The target was a monooxygenase from Hyphomicrobiales.

Target sequence: MIAEMVMFQLPAGMSRDDVLAAAYDTVPGWQANGDLLRKHYLLDEDNRTYGFYLWRSREAAERAHGSEFRQRVRERFGCEPSISYYDALLVLDNLNGEVSEDLGGPVSAP

Starting antibody Fv, with VH and VL each numbered sequentially: VH: EVQLVQSGAEVKKPGESLKISCKASGYDFSDVWLGWVRQMPGKGLEWMGIILVQFDVTRYSPSFQGQVTISADKSISTAYLQWSSLKASDTAMYYCARRLSEESYFKYWGQGTLVTVSS VL: DIQMTQSPSSLSASVGDRVTITCQASQDVVRFLNWYQQKPGKAPKLLIYDASSLQTGVPSRFSGSGSGTDFTLTISSLQPEDIATYYCQQGLLLFLLTFGQGTKVEIK

Predicted complex (target, then binder):
């Protein structure tokens, strides 16, 4: 299981509600990606947006966040996204009472 | 094929309430982004707001914030535009339009709903 | 709000003429500029998206160009069925959309 952190700077004119609406705009595409196990959409006090992803594989993450994605971020927001990868060791989920080394379910057909 | 079917023309008096609808069909997905556009007689197009029907997430143009209510019923993929108290200046053609995720443009448009408000 | 200004407001041209309509944004919209055609009594129809991409089913006589603040819609050879009002629309921030005021095109 691979964790990925994707960060980029949003324009100062985008409110929290604008950012949230834009996040919802991406949800259908991510729901269709069978290699994505979890995504957290994050926003900090400086209007940086973070996507924290848990992936079945690094290859799936790199396909989703390749040159086309980076081009879209540059065009829309005028910045280069920062991308970091981690070996995701363990997920503790107190809300659902679960501890997992692998969140993986059935692999979605491409 | 994506299709947008709007409710029929309305003739109303000032102060009356109104709710018009836009039903989306022909999708493989349950998710629908529907925007509303006003066109006053002899005038251009004005964006009013948009809704993601599945999650009931709305965004309004600043000019229309607080003037109308955009809502949806996701079980029938239908968006609504609603006035609590119509004014004569609300006389216009109202279009719904659909865009795909992450696009900046509206590919699919409804046929329009003419709203006439007169005493 | 990003203001969109179209020029001219109206024009009259002969069949076969090259027609050019311009759209100016009050700030940089990169390439997120779209063009619509609206015939009398009909809903708008997408012609050009993202400055220069031709929508499926739109005749090749239509083309779009520009980036940043200045954009152009060109009809290389005006046809009778091209009588309409044309609108530009910016979509830089997805939810803060604005339309130009429109350009009415007529046949002489």
């Amino acid at each position: 299981m691979i964790a990925e952190m994707v960060m980029f700077q949003l324009p100062a004119g985008m409110s929290r509600d604008d950012v949230l609406a834009a996040a919802y705009d991406t949800v259908p595409g991510w729901q269709a990606n069978g290699d994505l196990l979890r995504k957290h959409y994050l926003l900090d006090e400086d209007n940086r947006t973070y996507g924290f992803y848990l992936w079945r594989s690094r290859e799936a993450a790199e396909r989703a966040h390749g040159s086309e994605f980076r081009q879209r971020v540059r065009e829309r927001f005028g910045c280069e996204p920062s991308i970091s990868y981690y070996d995701a060791l363990l997920v503790l989920d107190n809300l659902n009472g679960e501890v997992s080394e692998d969140l993986g379910g059935p692999v979605s057909a491409p | 094929e994506v299709q947008l079917v709007q409710s029929g023309a309305e003739v109303k008096k000032p102060g009356e309430s109104l709710k018009i609808s836009c039903k989306a069909s022909g999708y493989d997905f349950s998710d629908v982004w529907l925007g509303w556009v006003r066109q006053m007689p002899g005038k251009g197009l004005e964006w009013m707001g948009i809704i993601l029907v599945q999650f009931d997430v709305t965004r309004y143009s600043p000019s229309f914030q607080g003037q109308v209510t955009i809502s949806a019923d996701k079980s029938i993929s239908t968006a609504y535009l609603q006035w609590s108290s119509l004014k004569a200046s609300d006389t216009a053609m109202y279009y719904c339009a659909r865009r795909l995720s992450e696009e900046s443009y509206f590919k699919y448009w409804g046929q329009g709903t003419l709203v006439t408000v007169s005493s | 709000d990003i203001q969109m200004t179209q020029s001219p407001s109206s024009l009259s041209a002969s069949v076969g003429d090259r027609v050019t309509i311009t759209c100016q944004a009050s700030q940089d919209v990169v390439r997120f500029l779209n063009w619509y055609q609206q015939k009398p009594g009909k809903a708008p129809k997408l012609l050009i998206y993202d400055a220069s991409s031709l929508q499926t089913g739109v005749p090749s006589r239509f083309s779009g160009s520009g980036s940043g603040t200045d954009f152009t819609l060109t009809i290389s050879s005006l046809q009778p069925e091209d009588i309409a009002t044309y609108y530009c629309q910016q979509g830089l921030l997805l939810f803060l959309l604005t339309f130009g005021q429109g350009t009415k095109v007529e046949i002489k």

Nothing was measured at the bench: all structures and effects on binding were predicted by a model.

## Mutant 1

With VH R99Y/S101G/S104D applied, predicted binding fell below that of the starting design. VH Arg99 had formed a salt bridge with target Asp25, and VH Ser101 had hydrogen-bonded to that residue's backbone. Both links disappeared, as did the backbone hydrogen bond from VH Glu102 to the same aspartate. VH Asp104 gained a salt bridge with target Arg76, apparently too little to compensate, and the swaps were dropped.

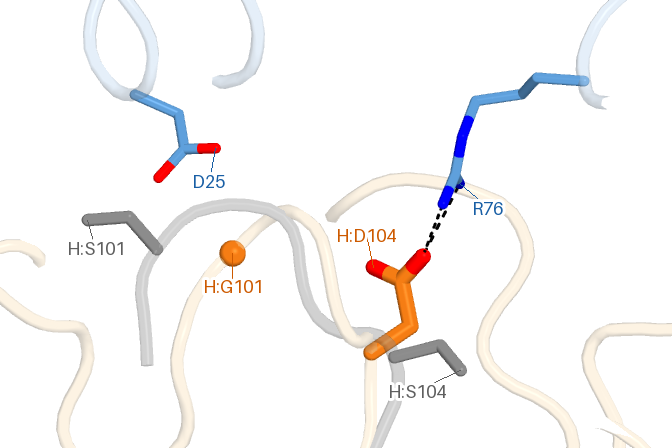
VH S101G/S104D near target Asp25 and Arg76, with the old binder laid onto the new pose, old side chains gray, new ones orange and target residues blue. Throughout, dashed lines are the polar contacts of just the one model drawn; the text goes by what most predictions agree on, which may be fewer bonds.

## Mutant 2

Swapping in VH F55G and VL G91P/L92E gave a weaker predicted binder, so the starting design stayed. The ring of VH Phe55 had rested against target Tyr24 and Val27, whereas glycine only grazed the tyrosine. VL positions 91 and 92 both lost their backbone hydrogen bonds to target Arg76, perhaps because proline constrained the loop.

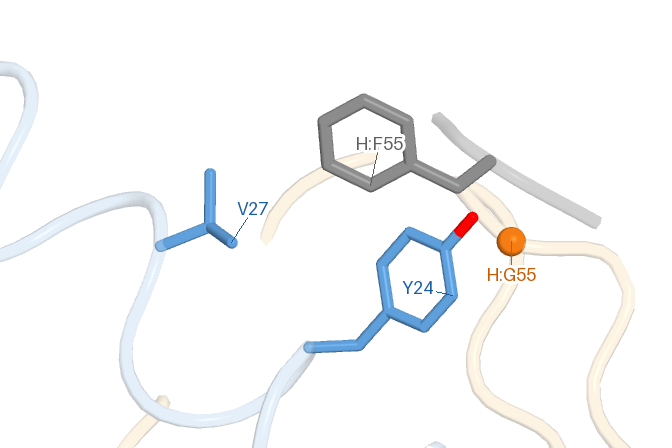
VH F55G beside target Tyr24 and Val27.

## Mutant 3

With VH V57F/S101D/E102V, the modelled antibody appeared to bind less tightly and was set aside. VH Val57 had sat against target Ala21 and Tyr24, while VH Ser101 and Glu102 had hydrogen-bonded to target Asp25. The mutant could not be placed reliably, so no new contacts explained the result.

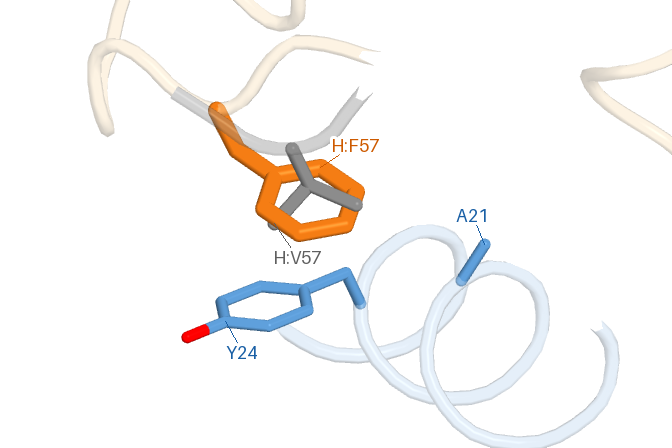
VH V57F with target Ala21 and Tyr24.

## Mutant 4

With VH W33F/F55Y/S104W applied, computed binding was reduced. VH Trp33 had donated a hydrogen bond to target Asp25, which the phenylalanine ring could not do. VH Tyr55 gained a hydrogen bond to target Gln31, and VH Trp104 lay against target Ala22, Arg76 and Phe77. However, the antibody shifted, and the salt bridge of VH Arg59 moved from target Asp18 to Asp17. The added contacts seemed not to repay disturbing the existing ones, and the starting design was retained.

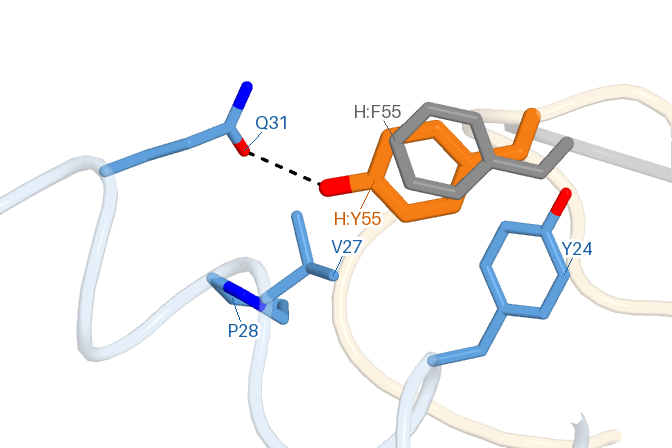
VH F55Y among target Tyr24, Val27, Pro28 and Gln31.

## Mutant 5

Once VH F55Y and VL V30A/L94F were swapped in, the antibody ended up a far stronger predicted binder. VL Leu94 had touched target Arg76; phenylalanine instead covered target Ala21, Ala22 and Asp25, while VL Phe95 moved from those alanines to target Met14. Small alanine side chains plausibly left room for a flat ring against the helix.

VH Tyr55 kept contact with target Tyr24 but not Val27, and VL Ala30 only brushed target Glu75, where valine had fitted more closely. The contacts pointed toward VL L94F, although no mutant isolated it. All three swaps entered the best design so far.

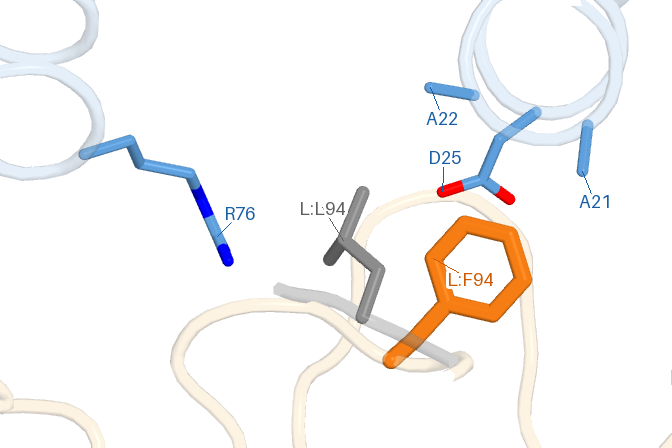
VL L94F with target Ala21, Ala22, Asp25 and Arg76.

## Mutant 6

With VL R31G/F32Y/L93F, the antibody was predicted to bind about as tightly as the best design so far. Removing VL Arg31 cost a salt bridge with target Glu75. Meanwhile, VL Tyr32 hydrogen-bonded to target Glu75 and Arg76, which phenylalanine had merely touched, and VL Phe93 reached beyond target Met14 to Arg76 and Phe77. Gains and losses may have cancelled, and the swaps were not adopted.

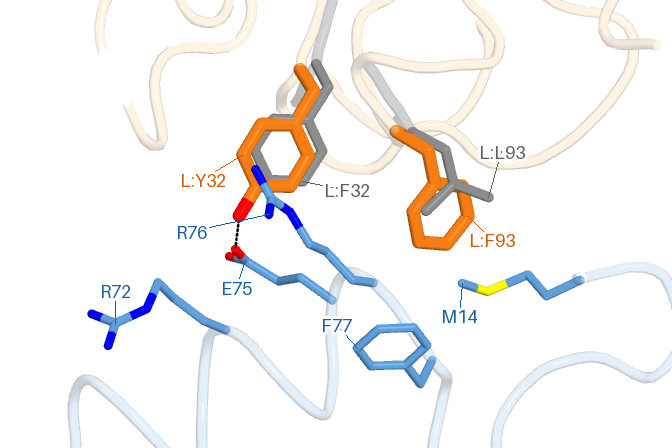
VL F32Y/L93F with target Met14, Arg72, Glu75, Arg76 and Phe77.

## Mutant 7

With VH R99A/S101D and VL L92T applied, predicted binding was greatly reduced, and the mutant was discarded. VH Ala99 could not replace the salt bridge to target Asp25. VH Asp101 gave up serine's contact with target Pro28 and brought a negative charge near Asp25, possibly adding repulsion. VL Thr92 preserved the backbone hydrogen bond to target Arg76, making the VH swaps the likelier cause.

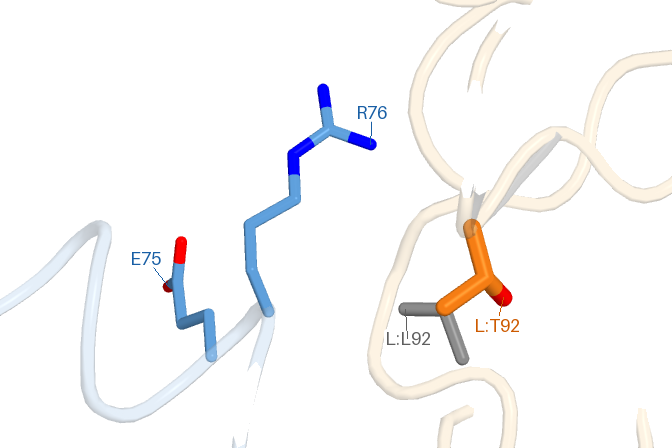
VL L92T beside target Glu75 and Arg76.

## Mutant 8

Swapping in VH W33F/S101L and VL L93T produced a much weaker binder in the model. The replaced residues had supplied a hydrogen bond from VH Trp33 to target Asp25, along with contacts to target Pro28 and Met14. No trustworthy arrangement of the complex emerged, leaving the cause unresolved. Mutant 5 remained the best design so far.

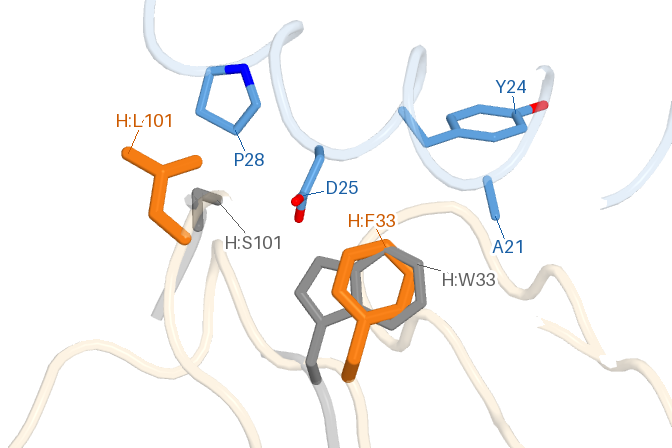
VH W33F/S101L with target Ala21, Tyr24, Asp25 and Pro28.

## Mutant 9

With VL G91W/F94W/F95Y, the modelled antibody appeared to hold the target less tightly. VL Trp91 kept the backbone hydrogen bond to target Arg76 and also leaned against it, while VL Tyr95 added a hydrogen bond to target Asp18. VL Trp94 still covered target Ala21 and Ala22 but lost Asp25, suggesting that the larger ring fitted this patch less well. None of the swaps was kept.

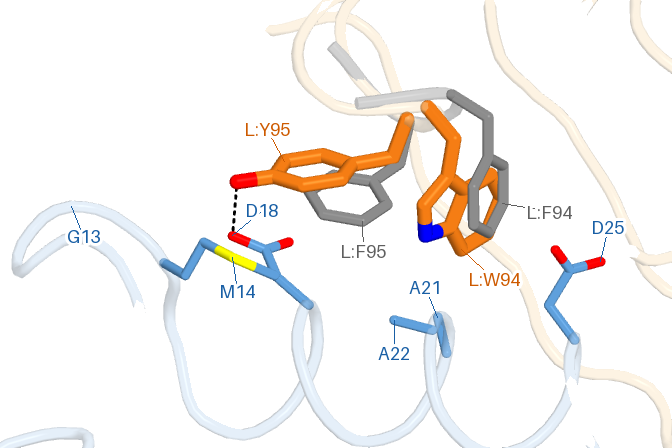
VL F94W/F95Y with target Gly13, Met14, Asp18, Ala21, Ala22 and Asp25.

## Mutant 10

With VH S101P and VL F32N/F94W applied, expected binding declined, and the mutant was dropped. VH Pro101 still touched target Pro28. VL Asn32 hydrogen-bonded to target Arg76 but lost the old ring's contact with Glu75. VL Trp94 retained only target Ala22, and VL Phe95 moved back onto target Ala21 and Ala22. Tryptophan again covered less of the helix than phenylalanine, though it was never tested alone.

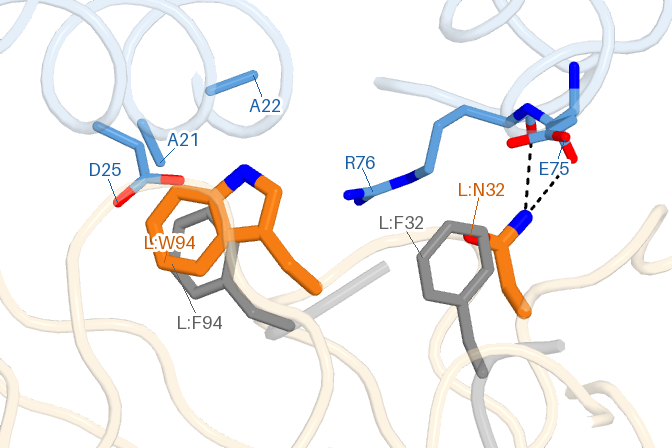
VL F32N/F94W with target Ala21, Ala22, Asp25, Glu75 and Arg76.

## Mutant 11

After VH S101G and VL G91A/L92F were swapped in, the antibody ended up a far weaker predicted binder. VL Phe92 kept its backbone hydrogen bond to target Arg76, but VL Ala91 did not. VH Gly101 lost contact with target Pro28, and neighbouring VH Glu102 lost its backbone hydrogen bond to target Asp25, as in mutant 1. Glycine may have loosened this loop in both cases. VL Phe94 also slipped off target Ala21, and the swaps were rejected.

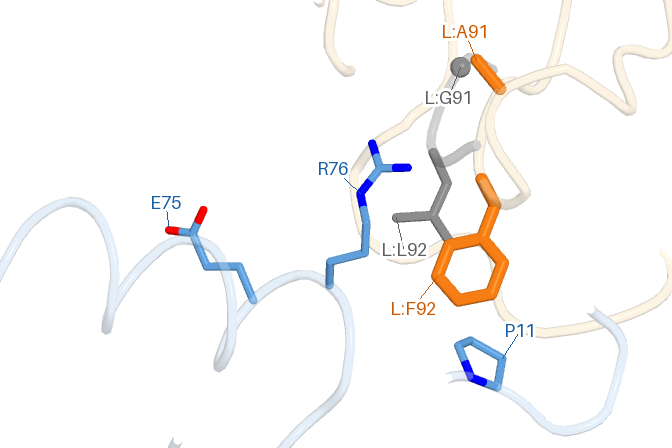
VL G91A/L92F near target Pro11, Glu75 and Arg76.

## Mutant 12

With VH L52Y/R59Y and VL G91W, the antibody was computed to bind far less tightly and was not retained. VH Tyr59 replaced arginine's salt bridge to target Asp18 with a hydrogen bond, probably a poor exchange beside an acidic patch. VH Tyr52 still met target Tyr24, and VL Trp91 still bonded to target Arg76. However, VH Val57 and VL Phe94 both lost target Ala21, suggesting that the fit had changed more widely.

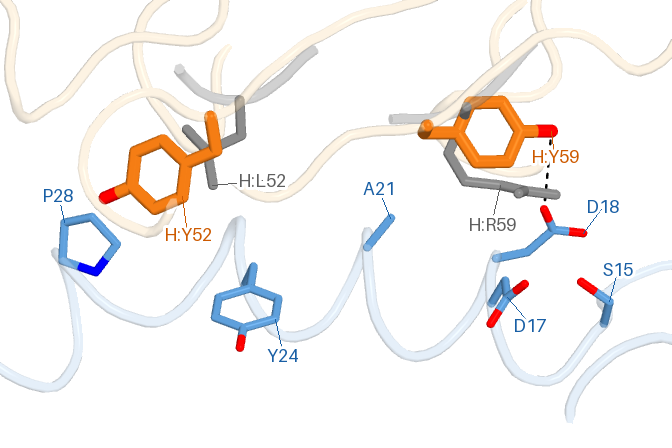
VH L52Y/R59Y with target Ser15, Asp17, Asp18, Ala21, Tyr24 and Pro28.

## Mutant 13

With VL R31L/L92P/F95Y applied, predicted binding dropped sharply. VL Leu31 lacked the charge for a salt bridge with target Glu75. VL Pro92 lost the backbone hydrogen bond to target Arg76, possibly by restricting the loop's shape. VL Tyr95 touched target Met14 and Asp18 as phenylalanine had, offering no evident compensation. Mutant 5 stayed the best design so far.

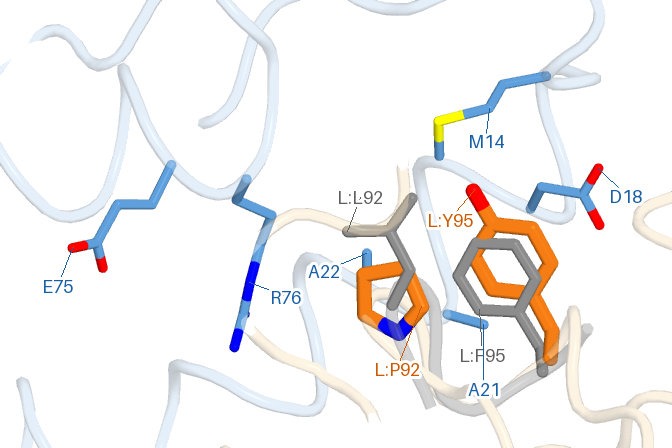
VL L92P/F95Y with target Met14, Asp18, Ala21, Ala22, Glu75 and Arg76.

## Mutant 14

Swapping in VH L52N and VL F32Y/L93F yielded a stronger predicted binder, which became the best design so far. VL Tyr32 kept the ring contacts with target Glu75 and Arg76 and added a hydrogen bond to the glutamate. VL Phe93 settled against target Arg76 and Phe77, both suitable partners for an aromatic ring, whereas leucine had touched Met14. VH Asn52 gave up contact with target Tyr24.

Mutant 6 had carried the same VL pair without a gain. Keeping VL Arg31 may have made the difference, but a contribution from VH L52N could not be excluded.

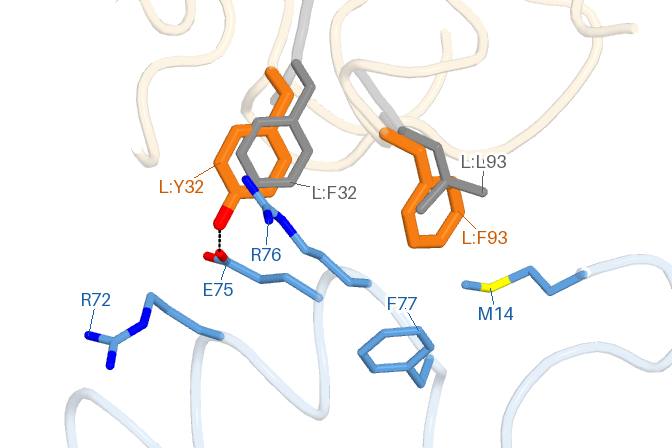
VL F32Y/L93F beside target Met14, Arg72, Glu75, Arg76 and Phe77.

## Mutant 15

With VH S30T/R99K/S104D, the modelled antibody appeared to bind more tightly than mutant 14, and the swaps were kept. VH Lys99 preserved the salt bridge with target Asp25, while VH Asp104 formed one with target Arg76 where serine had made no lasting contact. VH position 30 stayed out of steady contact. VH S104D had also appeared in mutant 1, and the contrast suggested that its salt bridge paid off when the links to target Asp25 survived.

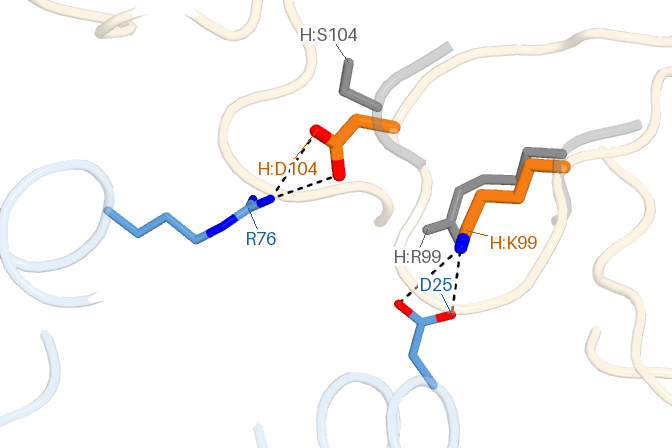
VH R99K/S104D with target Asp25 and Arg76.

## The resulting design

Mutant 15 was the best overall and was predicted to bind far better than the starting design. It carried VH S30T/L52N/F55Y/R99K/S104D and VL V30A/F32Y/L93F/L94F.

Final sequence: VH: EVQLVQSGAEVKKPGESLKISCKASGYDFTDVWLGWVRQMPGKGLEWMGIINVQYDVTRYSPSFQGQVTISADKSISTAYLQWSSLKASDTAMYYCARKLSEEDYFKYWGQGTLVTVSS VL: DIQMTQSPSSLSASVGDRVTITCQASQDVARYLNWYQQKPGKAPKLLIYDASSLQTGVPSRFSGSGSGTDFTLTISSLQPEDIATYYCQQGLFFFLLTFGQGTKVEIK

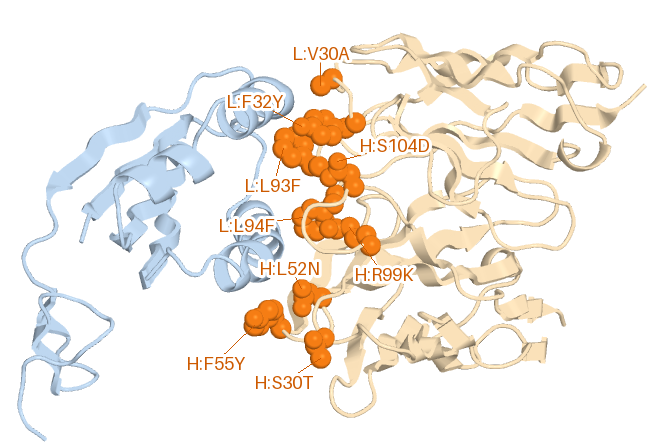
The whole final complex, with the target pale blue, the binder pale orange and side chains that differ from the start as orange spheres.

## What the target wanted

The predictions favored matching the target's charges. Target Asp25 was best served by lysine or arginine at VH 99, supported by hydrogen bonds from VH Trp33 and the backbone of VH Glu102. VH Arg59 paired with target Asp18, VL Arg31 with target Glu75, and VH Asp104 with target Arg76, which also bonded to the backbone at VL 92.

Around these pairs, the predictions favored aromatic rings of suitable size: VL Phe94 over target Ala21 and Ala22, VL Phe93 against target Arg76 and Phe77, and VL Phe95 by target Met14. Tyrosine at VL 32 offered a hydroxyl to target Glu75, and a ring at VH 55 met target Tyr24.

Designs fared worse in the predictions when they removed the positive charge at VH 59 or 99, replaced VH Trp33, VH Ser101 or VL Gly91, put proline at VL 92, or enlarged VL 94 to tryptophan. Because swaps always came in groups, these cautions remained inferences. Overall, the predictions favored adding contacts while keeping the existing salt bridges and the hydrogen bonds around target Asp25 that VH Trp33 and Glu102 supplied.